# Fitting a minibinder to bacteriohemerythrin

The starting design is a 69-residue minibinder that lays two helices against a mostly helical surface of its target, bacteriohemerythrin from Archaeoglobus. Every structure and change in binding described here is a computed prediction, not a measurement.

Target sequence: MKWDDSFSIGIAEIDAQHKKLVEMLANLLEEMKRGQGKTVIAKTIDEMLSYAKEHFATEDKYMKLYSYPYTVSHRKEHDKFTEIARSFYSNYLNGNLTAIDLMNFLKNWLVEHILGSDKKLGKYVCEVTSCRR

Starting design: SEKIKIEIKLLKEDIIQFKEYLVKLIKELANNGYNKFGVINIIEIIEAIIEAEARLIKLEKKLAKEKNQ

Backbone model:
């Protein structure tokens, strides 16, 4: 997975964190291409999920700072991801899910969240801050 | 040499998983219609398979050299 300029939402701190998440997904794929073992793969996934939690806190900071009207629905997306991701990670550790299936879930969710809910947040913040025109 | 044998085993398993995943991606694209990121993802997995198979060949040659020493 590679960063695409269409992923930018116009908030530099959030864009940097999205770029890091994309980089971590790319590294996960590289580990699998090199035949890395389950311990290495699991560590990389755990680090990604920890970073996602920190990233969600950053998005929450911006939603609070600008009184984002759709904060509740945005937080619900984060909560749903957290719940599903924990379940998928547990299934991966127990041998009931492949690393590829877990990576696919993470990639699809990240792209859909960025292009959907995060873009809406970025547009709102741009509107209320009179960002570059 | 035991490390190389383990790497070969794990890589063979990953190549199978990549190929199964490729089929899933193609089915998703067919069911959901054209999606730019769906196509990019398919290309990425094809490239991963090619790279992994090339690495497997190198590892197998390395193991064969150790055996002939």
């Amino acid at each position: 997975m590679k960063w695409d300029d269409s992923f930018s939402i116009g908030i530099a701190e959030i864009d940097a964190q999205h770029k890091k998440l994309v980089e971590m997904l790319a590294n996960l794929l590289e580990e699998m291409k090199r035949g890395q073992g389950k311990t290495v793969i699991a560590k990389t996934i755990d680090e990604m999920l920890s970073y996602a939690k920190e990233h969600f806190a950053t998005e929450d900071k911006y939603m609070k700072l600008y009184s984002y009207p759709y904060t509740v629905s945005h937080r619900k997306e984060h909560d749903k991801f957290t719940e599903i991701a924990r379940s998928f990670y547990s299934n991966y550790l127990n041998g009931n899910l492949t690393a590829i299936d877990l990576m696919n879930f993470l990639k699809n969710w990240l792209v859909e969240h960025i292009l959907g809910s995060d873009k809406k947040l970025g547009k709102y913040v741009c509107e209320v801050t009179s960002c570059r025109r | 040499s035991e490390k190389i044998k383990i790497e070969i085993k794990l890589l063979k398993e990953d190549i199978i998983q990549f190929k199964e995943y490729l089929v899933k991606l193609i089915k998703e694209l067919a069911n959901n219609g054209y999606n730019k990121f769906g196509v990019i993802n398919i290309i990425e997995i094809i490239e991963a398979i090619i790279e992994a198979e090339a690495r497997l060949i190198k590892l197998e040659k390395k193991l064969a050299k150790e055996k002939n020493q």

On the binder's first helix, Phe18 nestles among the target's Leu29, Met32, Lys33 and Ile100, while Leu10 and Leu11 lie against the target loop at Gly35. The second helix runs from Phe37, resting on the target's Val111 and Leu115, past Glu44, paired with target Lys107, to Arg55, beside target Arg34.

Each candidate is made from the incumbent, the best design so far. Substituted residues always belong to the binder.

## The central patch and the neighbouring loop

Q: With leucine in place of both Phe18 and Ala52, is the binder a weaker or stronger partner?

A: Far weaker, the prediction says. Phe18 fills the hydrophobic patch around target Leu29 and Ile100, whereas Ala52 only grazes target Lys33. The candidate cannot be placed reliably on the target. Losing the broad aromatic ring is a plausible cause, but added bulk at position 52 could also contribute.

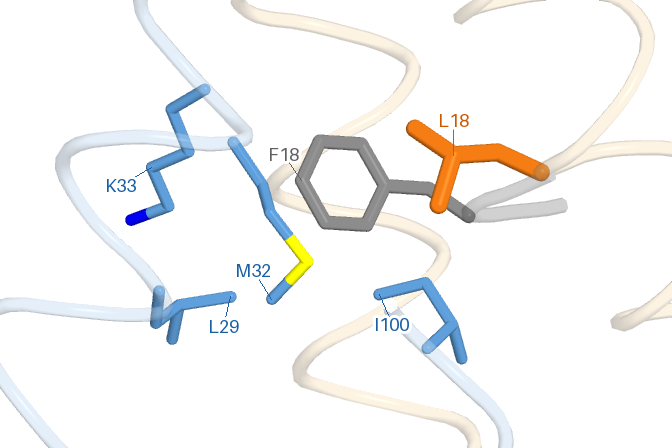
Leucine in place of Phe18, with the old side chain gray, the new one orange, and target Leu29, Met32, Lys33 and Ile100 blue. In every panel, a dashed line is a polar contact in that particular model; the text follows the consensus of the predictions, so the two can differ.

Q: Which label fits leucine in place of Ile4 plus phenylalanine in place of Leu11: beneficial, detrimental or neutral?

A: Neutral, as computed, so the incumbent stays. Position 4 makes no lasting contact either way. Phe11 keeps the contact with target Gly35 and adds Lys33. Elsewhere, binder Arg55 gains a hydrogen bond to the backbone of target Arg34, while binder Leu10 leaves Gly35. These changes may offset each other.

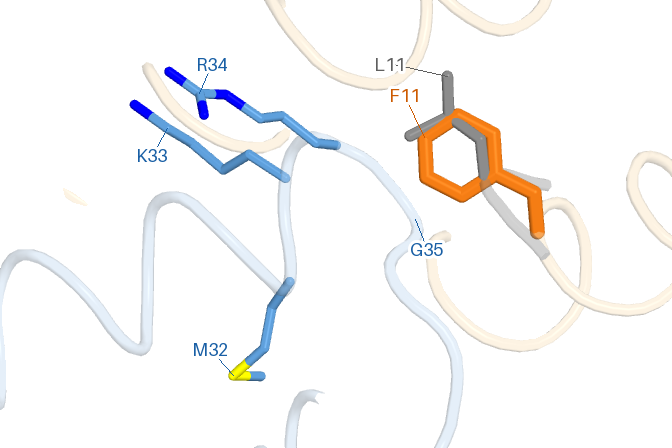
Phenylalanine in place of Leu11, beside target Met32, Lys33, Arg34 and Gly35.

Q: Is binding lost with phenylalanine in place of Arg55?

A: No, a gain is predicted, and this candidate becomes the incumbent. Both side chains lie against target Arg34, but phenylalanine offers a flat face without bringing two positive charges together, which may explain the benefit. Binder Phe37 meanwhile loses touch with target Phe7.

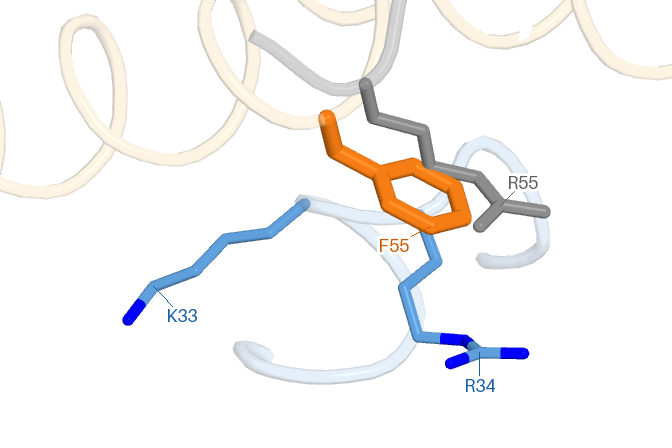
Phenylalanine in place of Arg55, beside target Lys33 and Arg34.

Q: Will phenylalanine in place of Leu11, with leucine in place of Phe18, let the binder engage more strongly?

A: No, far less strongly in the model. The incumbent's Leu11 touches target Arg34 and Gly35 and its Phe18 covers the central patch, but this candidate finds no dependable arrangement. Suspicion falls on Leu18, shared with the first candidate, although it is never tested alone.

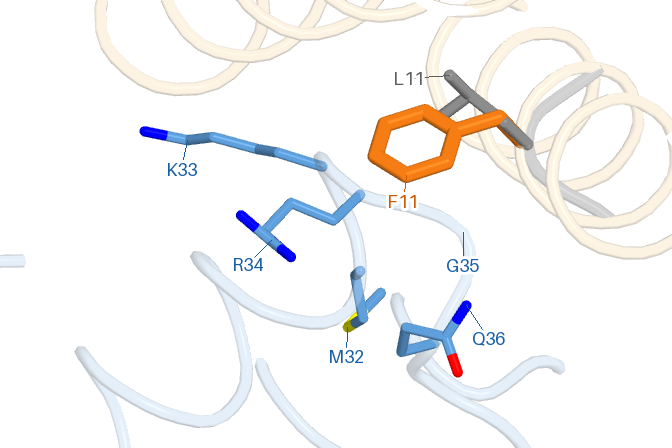
Phenylalanine in place of Leu11, overlaid on the incumbent's pose near target Met32 through Gln36.

## The two ends of the interface

Q: Does glycine in place of Phe37 make a weaker or stronger partner?

A: Much weaker, it appears from the prediction. Phe37 rests on target Leu115, and without it the binder's placement becomes uncertain. Glycine removes a hydrophobic contact and tends to loosen helices, and either effect could be responsible.

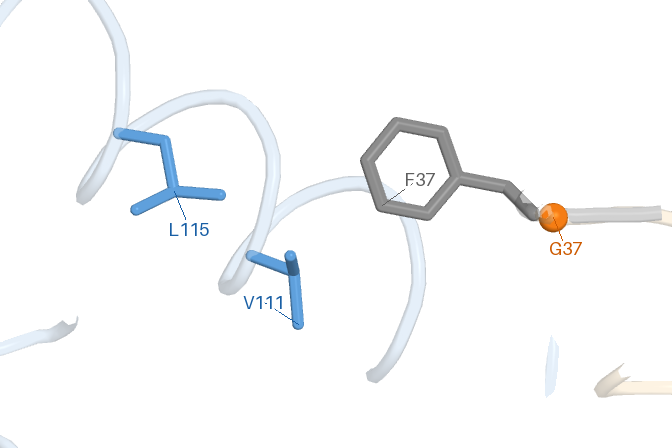
Glycine in place of Phe37, beside target Val111 and Leu115.

Q: Is arginine in place of Leu11 beneficial, detrimental or neutral?

A: Severely detrimental to predicted binding. Leucine's fit against target Arg34 and Gly35 gives way to no trustworthy pose. A long, positive side chain probably sits poorly near the target's positive Lys33 and Arg34.

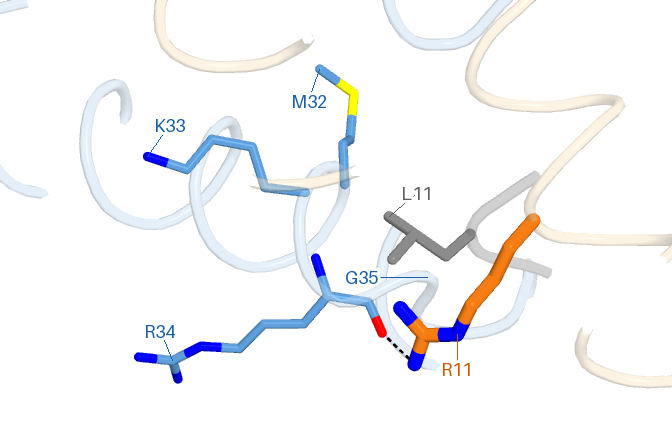
Arginine in place of Leu11, beside target Met32 through Gly35.

Q: Is binding lost with isoleucine in place of Leu11 and valine in place of Asn41?

A: Yes, modelled binding declines steeply, leaving no clear pose. Asn41 hydrogen-bonds to target Lys107 and Asn108, which valine's side chain cannot do, and isoleucine changes the shape presented to target Arg34 and Gly35. The two effects cannot be separated here.

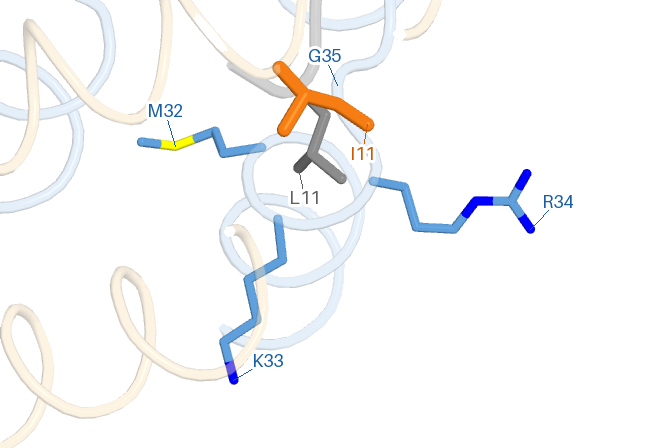
Isoleucine in place of Leu11, beside target Met32 through Gly35.

Q: Will tryptophan in place of Leu11 let the binder engage more strongly?

A: No, it is expected to engage far less strongly, and its position is unresolved. The double ring may be too large for the spot leucine occupies against target Arg34 and Gly35, even though phenylalanine is tolerated there in an earlier candidate.

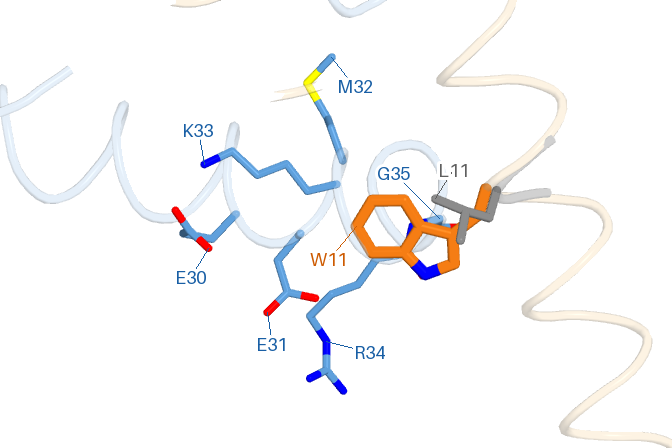
Tryptophan in place of Leu11, overlaid on the incumbent's pose near target Glu30 through Gly35.

## Around the target's Lys33 and Arg34

Q: With histidine in place of Phe55, is the binder a weaker or stronger partner?

A: Apparently neither, by the computed result, so Phe55 stays. Histidine leans on target Arg34 just as phenylalanine does, suggesting that a flat, largely uncharged ring is what suits this position.

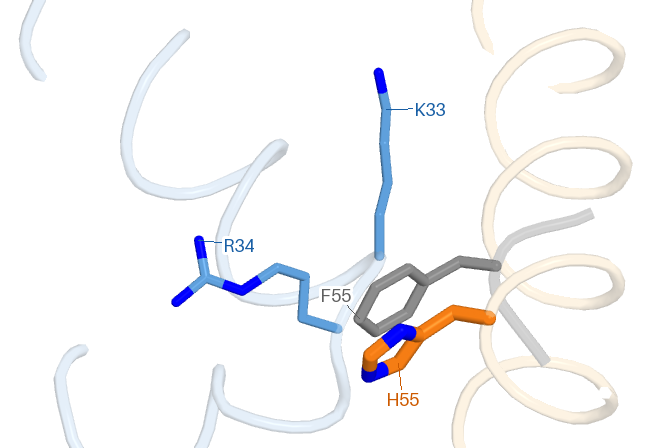
Histidine in place of Phe55, beside target Lys33 and Arg34.

Q: How would you label tryptophan in place of Glu51: beneficial, detrimental or neutral?

A: Detrimental, by a wide predicted margin. Glu51 sits near the like charge of target Glu30, but it also lies along target Lys33 and forms a salt bridge with it. With tryptophan, no convincing complex emerges. The lost bridge or the extra bulk probably outweighs any relief from repulsion.

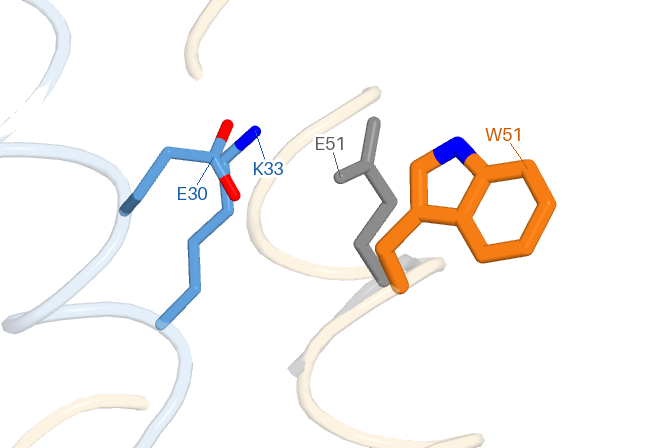
Tryptophan in place of Glu51, overlaid on the incumbent's pose near target Glu30 and Lys33.

Q: Is binding lost with valine in place of Leu11?

A: No, predicted binding improves, and Val11 joins Phe55 in the incumbent. Valine touches the same target residues, Arg34 and Gly35, so the contacts do not explain the gain. A shorter side chain may simply fit the loop more comfortably.

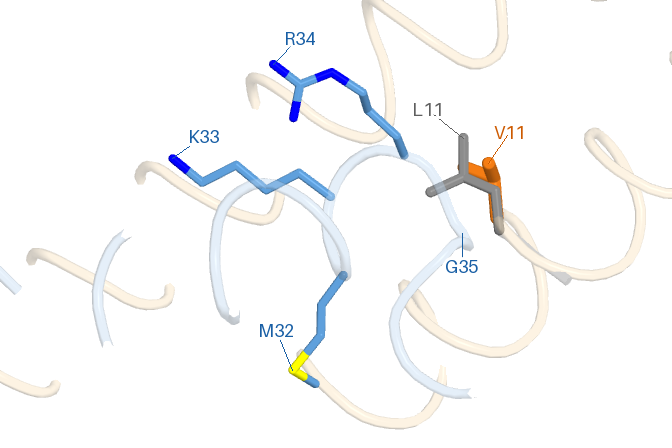
Valine in place of Leu11, beside target Met32 through Gly35.

## The middle of the binding face

Q: Will alanine in place of Glu44 let the binder engage more strongly?

A: No, far less strongly, as modelled. Glu44 forms a salt bridge with target Lys107, hydrogen-bonds to the backbone of target Met1 and rests against target Leu29. Alanine can make neither polar interaction, which likely explains why the candidate has no settled placement.

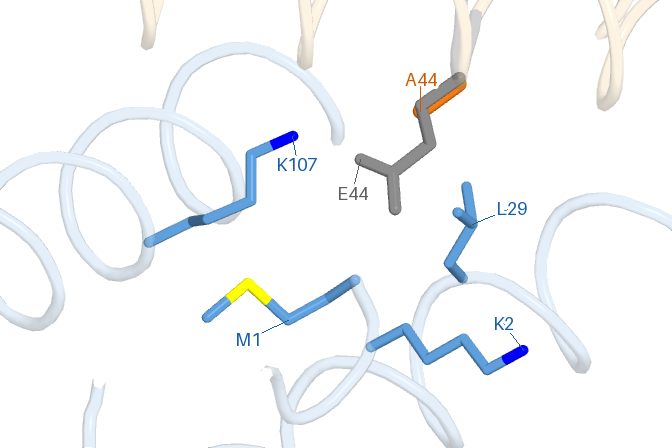
Alanine in place of Glu44, overlaid on the incumbent's pose near target Met1, Leu29 and Lys107.

Q: Do asparagine in place of Tyr21 and glutamate in place of Ala48 make a weaker or stronger partner?

A: A far weaker one is predicted, with no reliable pose. Tyr21 covers target Ile100, Asp101 and Asn104, while Ala48 sits against target Lys33. Shrinking the first may sacrifice packing, and enlarging the second may force a charge into a tight space. Either could dominate.

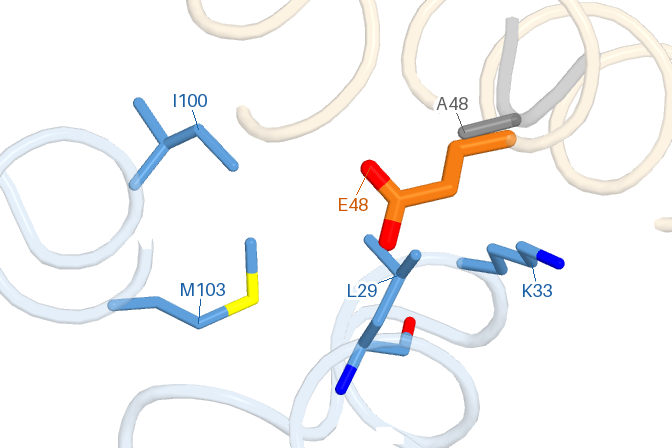
Glutamate in place of Ala48, overlaid on the incumbent's pose near target Leu29, Lys33, Ile100 and Met103.

Q: Is aspartate in place of Glu44 beneficial, detrimental or neutral?

A: Detrimental in the prediction, though less so than alanine. Aspartate keeps the salt bridge to target Lys107 but loses the contacts with target Met1 and Leu29, and binder Val11 slips off target Gly35. Glutamate's extra carbon of reach seems to matter alongside its charge.

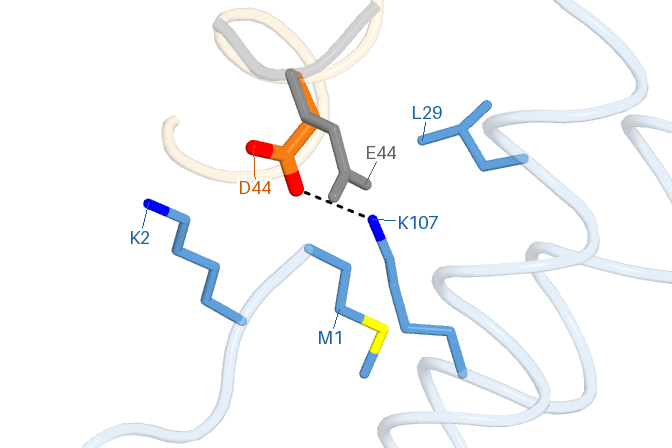
Aspartate in place of Glu44, beside target Met1, Leu29 and Lys107.

## The rim of the interface

Q: Is binding lost with glutamine in place of Asp14 and glutamate in place of Ala52?

A: Yes, computed binding falls sharply. Asp14 skims target Met32 and the loop from Gly35 to Gly37, and Ala52 now rests on target Lys33. Both replacements are longer and could crowd these spots, but with the candidate's position in doubt, neither can be singled out.

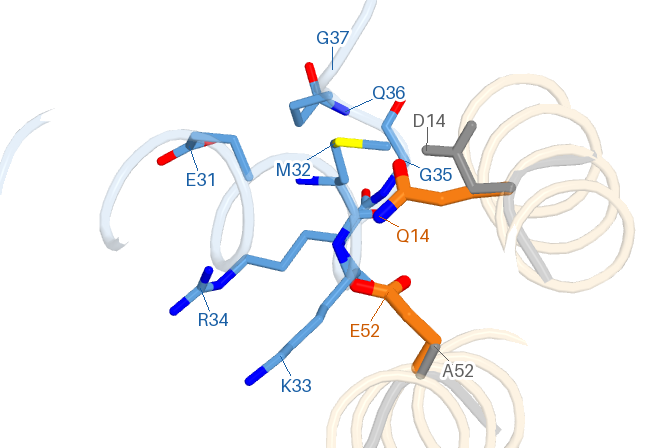
Glutamine in place of Asp14 and glutamate in place of Ala52, overlaid on the incumbent's pose near target Glu31 through Gly37.

Q: Will tyrosine in place of Lys24, with lysine in place of Glu53, let the binder engage more strongly?

A: Yes, far more strongly by prediction, and both substitutions enter the incumbent. Their own contacts do not explain why: Lys24's salt bridge to target Asp101 gives way to a glancing touch on target Asn104, and position 53 has no lasting contact before or after.

Elsewhere, binder Asp14 settles onto target Met32 and Gly35 and hydrogen-bonds to the backbone of target Gln36. The binder's Val11, Tyr21 and Ile45 lose contact with the target's Arg34, Asp101 and Ile100, respectively. The binder may be reseating itself toward the loop, though neither substitution can take the credit alone.

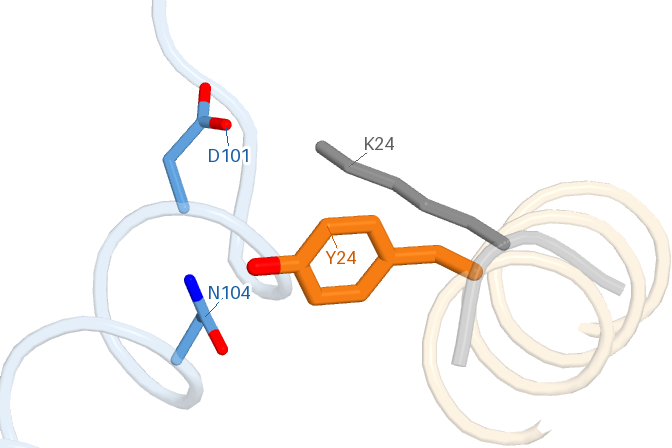
Tyrosine in place of Lys24, beside target Asp101 and Asn104.

Q: With glycine in place of Leu10, is the binder a weaker or stronger partner?

A: Neither, as far as the prediction shows, and the incumbent stays. Contact with target Gly35 becomes faint, and binder Glu44 loses its packing against target Met1. Leu10's side chain evidently contributes little.

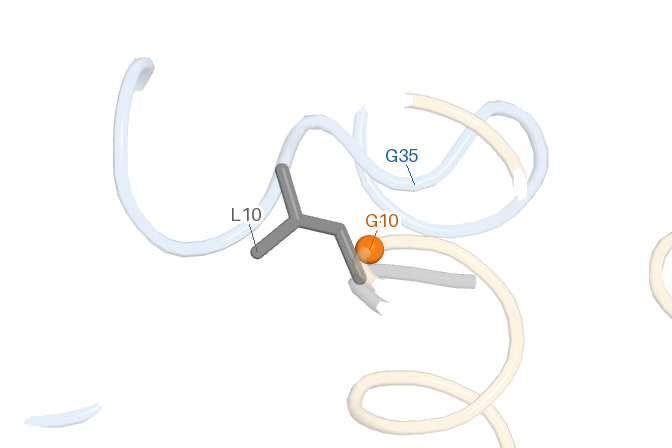
Glycine in place of Leu10, beside target Gly35.

Q: Which label suits glutamate in place of Lys58: beneficial, detrimental or neutral?

A: Neutral in the model, so Lys58 is kept. Neither side chain holds a contact with the target, which probably explains why reversing the charge matters little. Binder Val11 regains contact with target Arg34, without evident benefit.

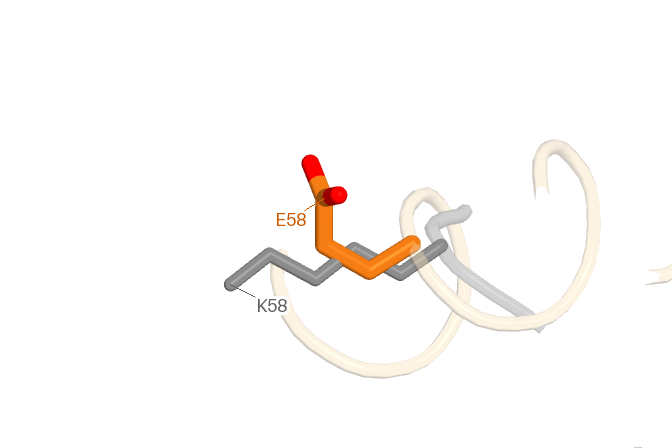
Glutamate in place of Lys58, with no target residue near enough to draw.

## The whole interface

The best design overall carries valine in place of Leu11, tyrosine in place of Lys24, lysine in place of Glu53 and phenylalanine in place of Arg55. It is predicted to bind far better than the starting design, and its interface is modelled with confidence.

Final design: SEKIKIEIKLVKEDIIQFKEYLVYLIKELANNGYNKFGVINIIEIIEAIIEAKAFLIKLEKKLAKEKNQ

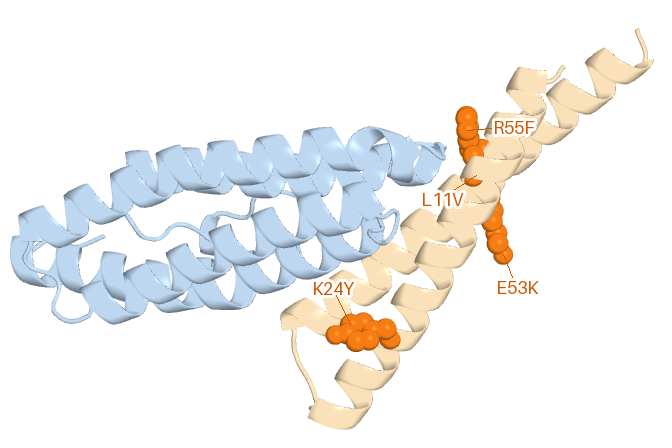
The final complex, with the target pale blue, the binder pale orange and the side chains that differ from the start as orange spheres.

The predictions favor a binder that covers the target's hydrophobic patches with rings and meets its lysines with acids. Single substitutions support Phe37 against target Leu115, Glu51 against target Lys33, and Glu44, long enough to reach both target Lys107 and the Met1 backbone. Paired substitutions suggest, less firmly, keeping aromatic Phe18 and Tyr21, polar Asp14 and Asn41, and small Ala48 and Ala52.

Near target Arg34 and Gly35, the predictions favor a compact valine at binder position 11 and a flat ring at 55. They also favor Tyr24 and Lys53 taken together, while binder positions 4, 10 and 58 appear tolerant. The substitutions they advise against include arginine at 11 or 55, tryptophan at 11 or 51, glycine at 37, and a shorter side chain at 44.